Fitting an antibody to a mixed polar and nonpolar site on a DUF960 protein

The site posed a problem of mixed chemistry. On the target, a DUF960 domain-containing protein from Eubacteriales, nonpolar side chains from a helix and a strand lay among glutamates and asparagines. A binder had to cover the former without stripping the latter of hydrogen-bond partners. Every structure and binding outcome described here was computed, and none was measured.

Target sequence: MFDKERYITRGIMEQINPLIYLILWEMLDEKDVEEKDYLQVFDLKISEEEEGLQEIIHTQEKYNNSMKFYTNFGVNAKVYVIDTGESETMFLEGEL

Starting antibody Fv: VH: QVQLVQSGAEVKKPGASVKVSCKASGYTFTWLFMHWVRQAPGQGLEYMGWILASSGNTNYAQKFQGRVTMTRDTSISTVYMEVRRLRSDDTAVYYCATDTIESDVWGQGTLVTVSS VL: DIVMTQSPSSLSASVGDRVTITCRASQNVSYFLHWYQHEPGKAPKLLIYAASFLQGGVTSRFSGSGSGTDFTLTISTLQPEDFATYYCLQSLSRSSTFGGGTKVDIK

Computed backbone of the complex, before any changes:
Amino acid sequence: MFDKERYITRGIMEQINPLIYLILWEMLDEKDVEEKDYLQVFDLKISEEEEGLQEIIHTQEKYNNSMKFYTNFGVNAKVYVIDTGESETMFLEGEL
Amino acid sequence: QVQLVQSGAEVKKPGASVKVSCKASGYTFTWLFMHWVRQAPGQGLEYMGWILASSGNTNYAQKFQGRVTMTRDTSISTVYMEVRRLRSDDTAVYYCATDTIESDVWGQGTLVTVSS
Amino acid sequence: DIVMTQSPSSLSASVGDRVTITCRASQNVSYFLHWYQHEPGKAPKLLIYAASFLQGGVTSRFSGSGSGTDFTLTISTLQPEDFATYYCLQSLSRSSTFGGGTKVDIK
């Protein structure tokens, strides 16, 4: 699972800076995720405590992890990645 | 479309201070981070720190803690970097730059020469 | 601070050569690794961001690869305008860090 061709939607392209959505792919590929669900959830939030700090919370069943980094392009969004058996697609909440 | 214009070259004596300005134009002063980088003659690029233009919050690389102060004046879209207690090894070209990977924008550089 | 170690520190090459420059991070920096070209008297120029992505307006002779701790910049066919110093930069930590640089000289 998650070893297929990867796509992003137009919504991702238009709303999520490339540096951010690349890190989402890396978080998904993290070796500590032993059993990957077909659906991966990323909660992107701009820190309430420190301006310019992007926080990401990655969750699937029986796993969560987080990452923080500084960026000019911070965004509040919920992002999904789904493995449909033929491809892996990253999309925004509400797009599908 | 963002342009960064820095103040002119400076010649200083050891022990003095220098304050370099970096003015953003193109009404895109919404960039949150402004970075400062220097290069001494014959040396590599050296990262100095950043300022968040919107809030004035700063972070300095360890080497520069206690000697460098970064400030901004949002009314004229300008950030400042000041080095105190100058030494001869502070002779360098100082650059401001945006934190935008997609829009790699640098100031033209400011030569600061420290000599007795 | 995260230490970035570049190799080699300098090299000599001819127009048309393939050039490879490496950068090693002291700890995992994920994809937060960028490559800059710098000529004295000019501002640095971003070539590659996020390890492998070509900055707009940069010739496709430049390519980058790697993630985590080991990264490579490749110039496929060296041109006269490519004689410069190249730096990697990590941006994962609160304070960014440049590598020591690799000077590419004409042979």

Binder residues carry H: or L: for the heavy or light chain, and target residues have no prefix. Numbering is sequential along each chain and follows no antibody scheme. Each step was compared with the baseline, the best design up to that point.

The first step made L:L92->F in CDR-L3, where the leucine had no steady target contact. Introduced into this binder, the substitution was a predicted setback for binding. The variant could not be placed reliably on the target, so contacts offered no explanation, and it was discarded.

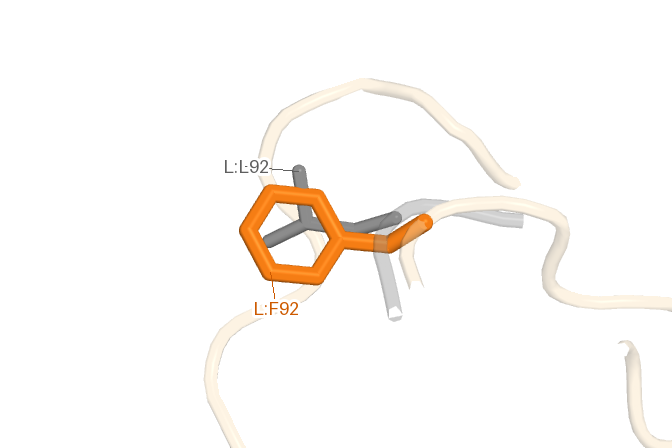
The site of L:L92->F, with no target residue near enough to draw; in close-ups, old side chains are gray, new ones orange and target residues blue. Only one of the repeated predictions is pictured each time, with dashes for its possible hydrogen bonds; the description keeps to bonds found in a majority of the models.

The second step made L:R94->V in the same loop. The arginine had formed a salt bridge with E50 and both hydrogen-bonded to and rested against Y70. Incorporating valine was predicted to reduce affinity, and the baseline stood. The binding geometry was uncertain, but a short, uncharged side chain presumably left E50 without its partner.

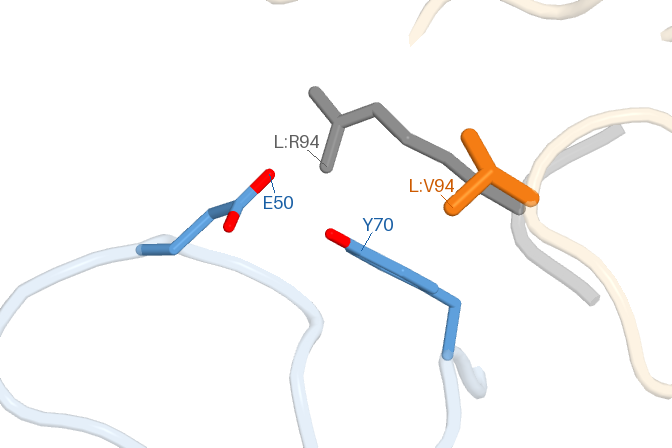
L:R94->V near E50 and Y70, with the variant laid onto the earlier pose.

The third step combined H:I101->W in CDR-H3, where isoleucine made no consistent contact, with L:R94->K, replacing the partner of E50 and Y70. When both were made, predicted binding went up greatly, and the pair entered the baseline. The tryptophan spread across Q15, I16, N17, P18 and F73, while the lysine retained the salt bridge and the packing on Y70, though not the hydrogen bond. H:T98 and the H:D99 backbone gained hydrogen bonds to N72, and L:S30 lost one to E26. The broad indole ring plausibly buried unused surface, although neither substitution was tested alone.

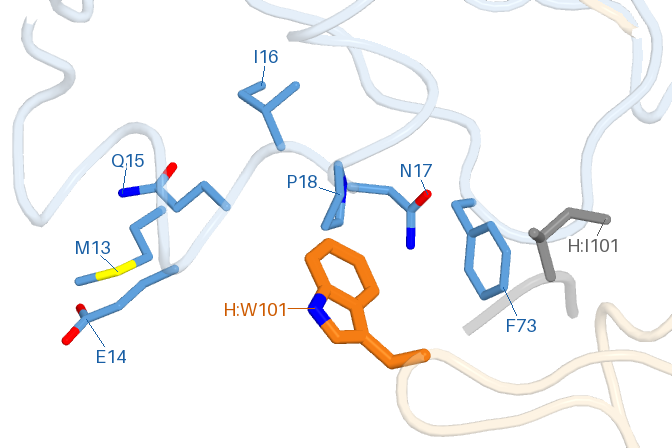
H:I101->W beside M13 through P18 and F73, with the old binder laid onto the new pose.

The fourth step paired H:S54->G in CDR-H2 with H:T98->L in CDR-H3. The serine had only grazed E51, and the threonine had hydrogen-bonded to N72. With these substitutions, the modelled hold on the target loosened, and they were dropped. Neither new residue kept a steady contact, suggesting that one or both of the lost hydroxyls had been useful.

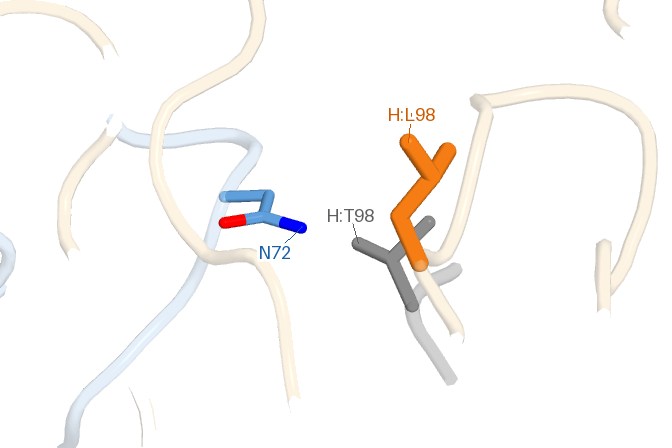
H:T98->L and the target's N72.

The fifth step made H:F33->N in CDR-H1 and H:D99->M. The phenylalanine had lain against G52, Y70, T71 and N72, with a backbone hydrogen bond to N72; the aspartate had hydrogen-bonded to N72 and touched F73. The outcome was a large predicted loss of binding, and the pair was rejected. No dependable pose emerged. Removing both an aromatic face and a carboxylate may have undone the fit around N72.

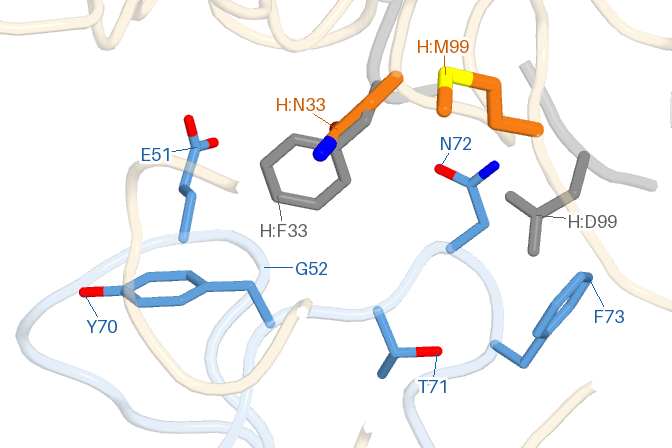
H:F33->N and H:D99->M near E51, G52 and Y70 through F73, with the variant laid onto the earlier pose.

The sixth step made L:F32->V in CDR-L1 and L:F53->L in CDR-L2. The former ring had contacted L19, I23, M67 and F69, and the latter L22. Introduced together, these were a roughly neutral change for predicted binding, so the baseline was retained. Valine reached only L19, and leucine just brushed P18. Despite their contacts, the rings appeared replaceable by smaller nonpolar groups.

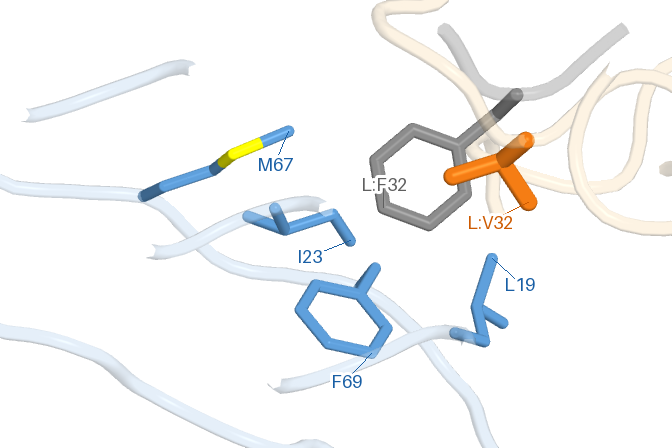
L:F32->V among L19, I23, M67 and F69.

The seventh step made H:L32->H in CDR-H1, where leucine had scarcely touched N72. Incorporating histidine was expected to reduce affinity, and it was not kept. It packed against N72 and hydrogen-bonded to it, and L:F53 reached P18, but H:T98 lost its bond to N72 and H:W101 left Q15. The new hydrogen bond seemed to come at the expense of an existing one.

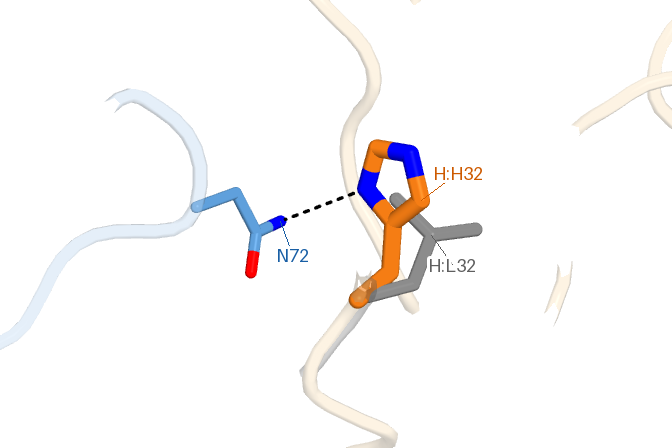
H:L32->H beside N72.

The eighth step joined H:D99->E, at the residue engaging N72 and F73, with L:F32->A, at the ring facing L19, I23, M67 and F69. When these were made, computed binding went up, and both were carried forward. Glutamate kept the backbone bond to N72 and the contact with F73, but not the other hydrogen bond to N72. Alanine touched only L19, while L:A50 gained contact with L19 and L:F53 with P18 and Y21. Removing the ring may have let the light chain settle differently against the helix, but the credit could not be divided.

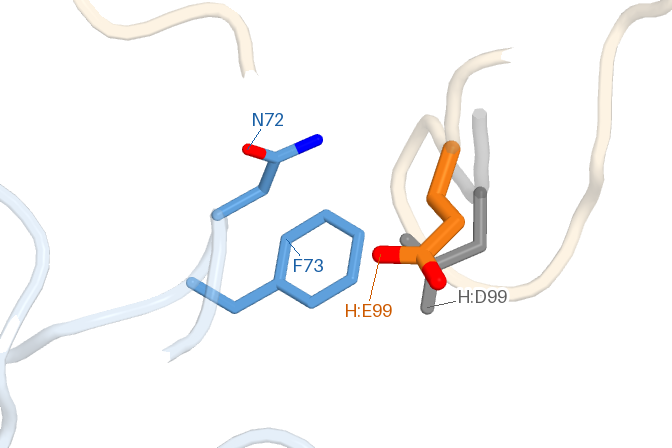
H:D99->E beside N72 and F73.

The ninth step made L:S30->V in CDR-L1 and L:F53->N. In this baseline the serine again hydrogen-bonded to E26, and the phenylalanine covered P18, Y21 and L22. With this pair, the predicted hold loosened sharply, and the variant was set aside. Valine touched M67 instead of E26, and asparagine contacted only L22. The likely cost was a double mismatch, with no hydroxyl for the glutamate and a polar amide against a nonpolar patch.

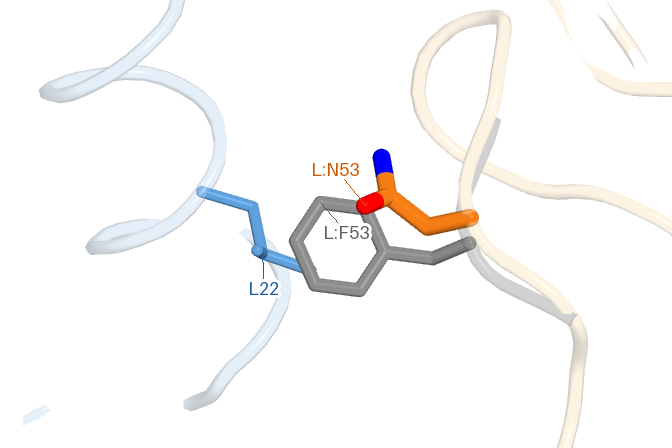
L:F53->N near L22, with the old binder laid onto the new pose.

The tenth step combined H:T98->I and L:S30->G, replacing hydrogen-bond partners of N72 and E26, respectively. The outcome was a large loss of predicted binding, leaving the baseline in place. The complex was too uncertain to read new contacts from. Each position had already lost its hydroxyl in another unfavorable pair, which hinted at their value without isolating either.

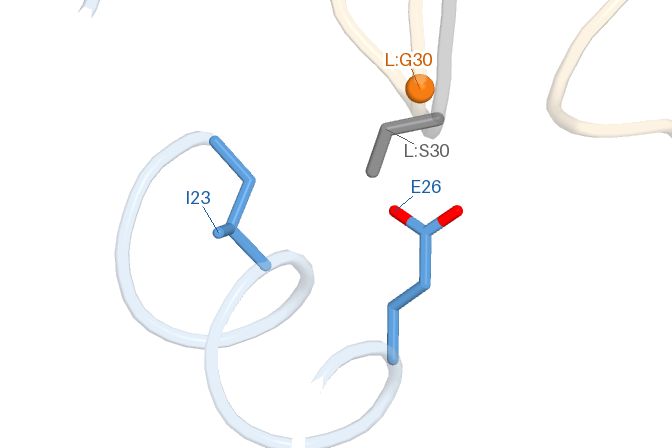
L:S30->G near I23 and E26.

The eleventh step revisited L:L92->F, the leucine now resting on F69. Introduced into this baseline, phenylalanine was a setback for modelled binding and was not adopted. It kept F69 and added a backbone-to-backbone hydrogen bond with Y70, but H:F33 lost its packing on Y70 and T71. The larger residue may have shifted the way that strand met the heavy chain.

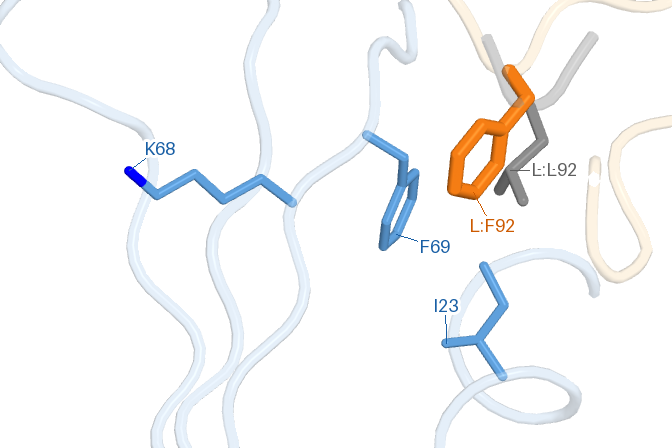
L:L92->F near I23, K68 and F69.

The twelfth step made H:S54->Y, at a serine that by then hydrogen-bonded to E51. Incorporating tyrosine was predicted to reduce affinity, so serine stayed. The ring made only marginal contact with E51, probably because it held its hydroxyl too far out to replace the serine's.

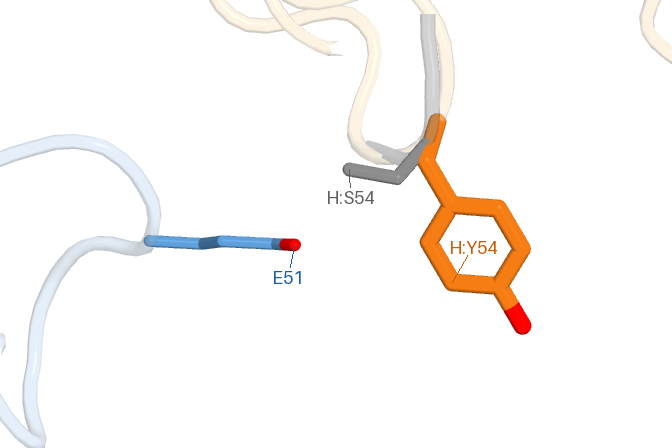
H:S54->Y beside E51.

The thirteenth step made L:Y31->K in CDR-L1, where tyrosine had lain against L22 and E26. When lysine was put there, predicted binding went up, giving a new baseline. Lysine kept the contact with L22, framework residue L:S67 gained a hydrogen bond to E26, and L:L92 reached M67, although L:F53 lost Y21 and L22. A slimmer, positive side chain may have suited the acidic surroundings, but no salt bridge to E26 appeared.

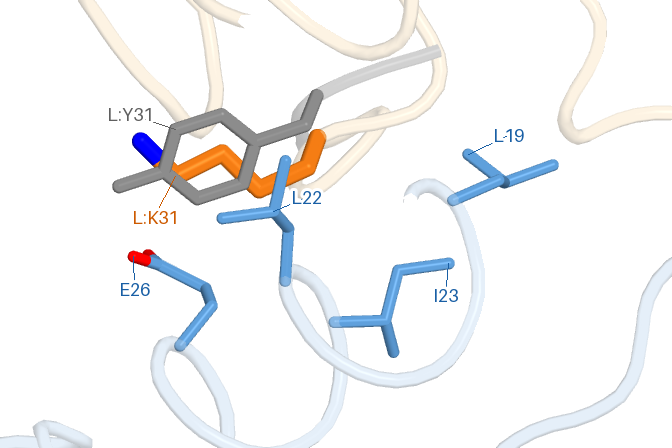
L:Y31->K near L19, L22, I23 and E26.

The fourteenth step paired H:L32->D, at the leucine grazing N72, with L:L92->F, at the leucine on M67 and F69. With both, the computed hold was essentially unchanged, and neither was kept. Aspartate still only skimmed N72. Phenylalanine retained the leucine's contacts and again bonded to the Y70 backbone, while H:F33 lost Y70, T71 and its backbone bond to N72. New contacts elsewhere, a hydrogen bond from H:N57 to E51 and packing of L:Y49 on P18, may have offset those losses.

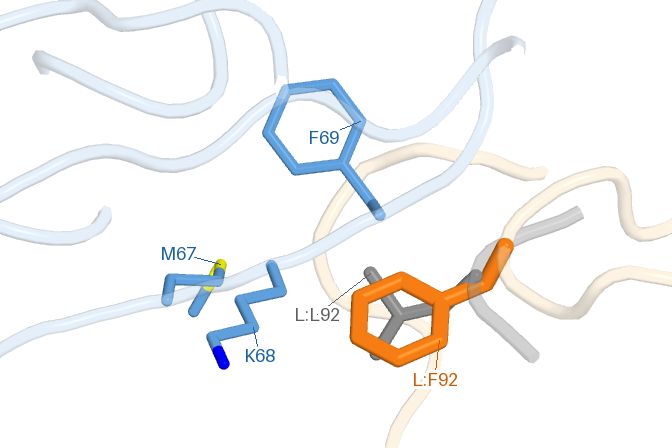
L:L92->F beside M67, K68 and F69.

The fifteenth step made L:N28->T and L:A32->K in CDR-L1. The asparagine had no stable contact, and the alanine lightly touched L19. The outcome was a large predicted loss of binding, and the baseline remained. No trustworthy pose was obtained. A charge facing the nonpolar L19, I23 and F69 was a plausible cause, though the threonine could not be excluded.

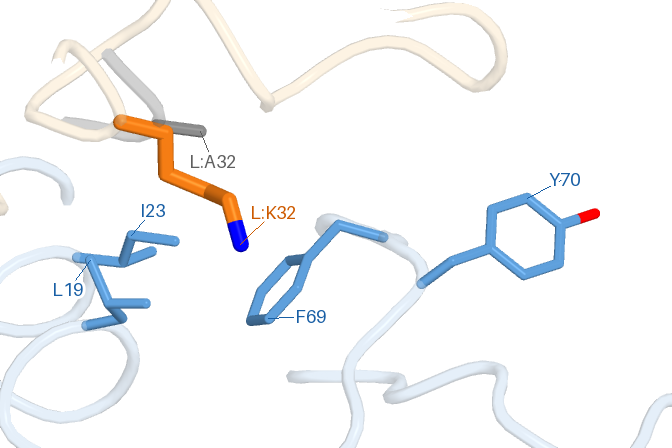
L:A32->K near L19, I23, F69 and Y70.

The best design overall came from the thirteenth step and carried H:D99->E, H:I101->W, L:Y31->K, L:F32->A and L:R94->K. It was predicted to bind far better than the starting antibody, with a confidently modelled interface.

Final sequence: VH: QVQLVQSGAEVKKPGASVKVSCKASGYTFTWLFMHWVRQAPGQGLEYMGWILASSGNTNYAQKFQGRVTMTRDTSISTVYMEVRRLRSDDTAVYYCATETWESDVWGQGTLVTVSS VL: DIVMTQSPSSLSASVGDRVTITCRASQNVSKALHWYQHEPGKAPKLLIYAASFLQGGVTSRFSGSGSGTDFTLTISTLQPEDFATYYCLQSLSKSSTFGGGTKVDIK

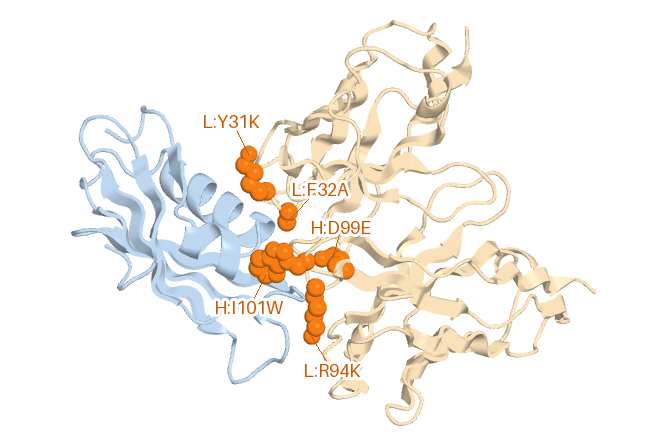
The whole final complex, with the target pale blue, the binder pale orange and side chains that differ from the start as orange spheres.

Taken together, the predictions favored an interface centered on Y70 through F73, with an aromatic ring at H:33, a threonine hydroxyl at H:98 for N72, an acidic residue at H:99, and tryptophan at H:101 spanning Q15 to N17 and F73. Around the target's glutamates they favored a positive charge at L:94 for E50 and small hydroxyls, at H:54 for E51 and at L:30 or L:67 for E26. Along the helix they favored lysine at L:31, a small nonpolar residue at L:32 and a nonpolar one at L:53, with leucine at L:92 covering M67 and F69. Several of these preferences rested on paired substitutions and remained tentative. The predictions argued against removing those hydroxyls or the charge at L:94, against placing polar or charged groups on the nonpolar patches, and against adding hydrogen bonds that displaced existing contacts around Y70 and N72.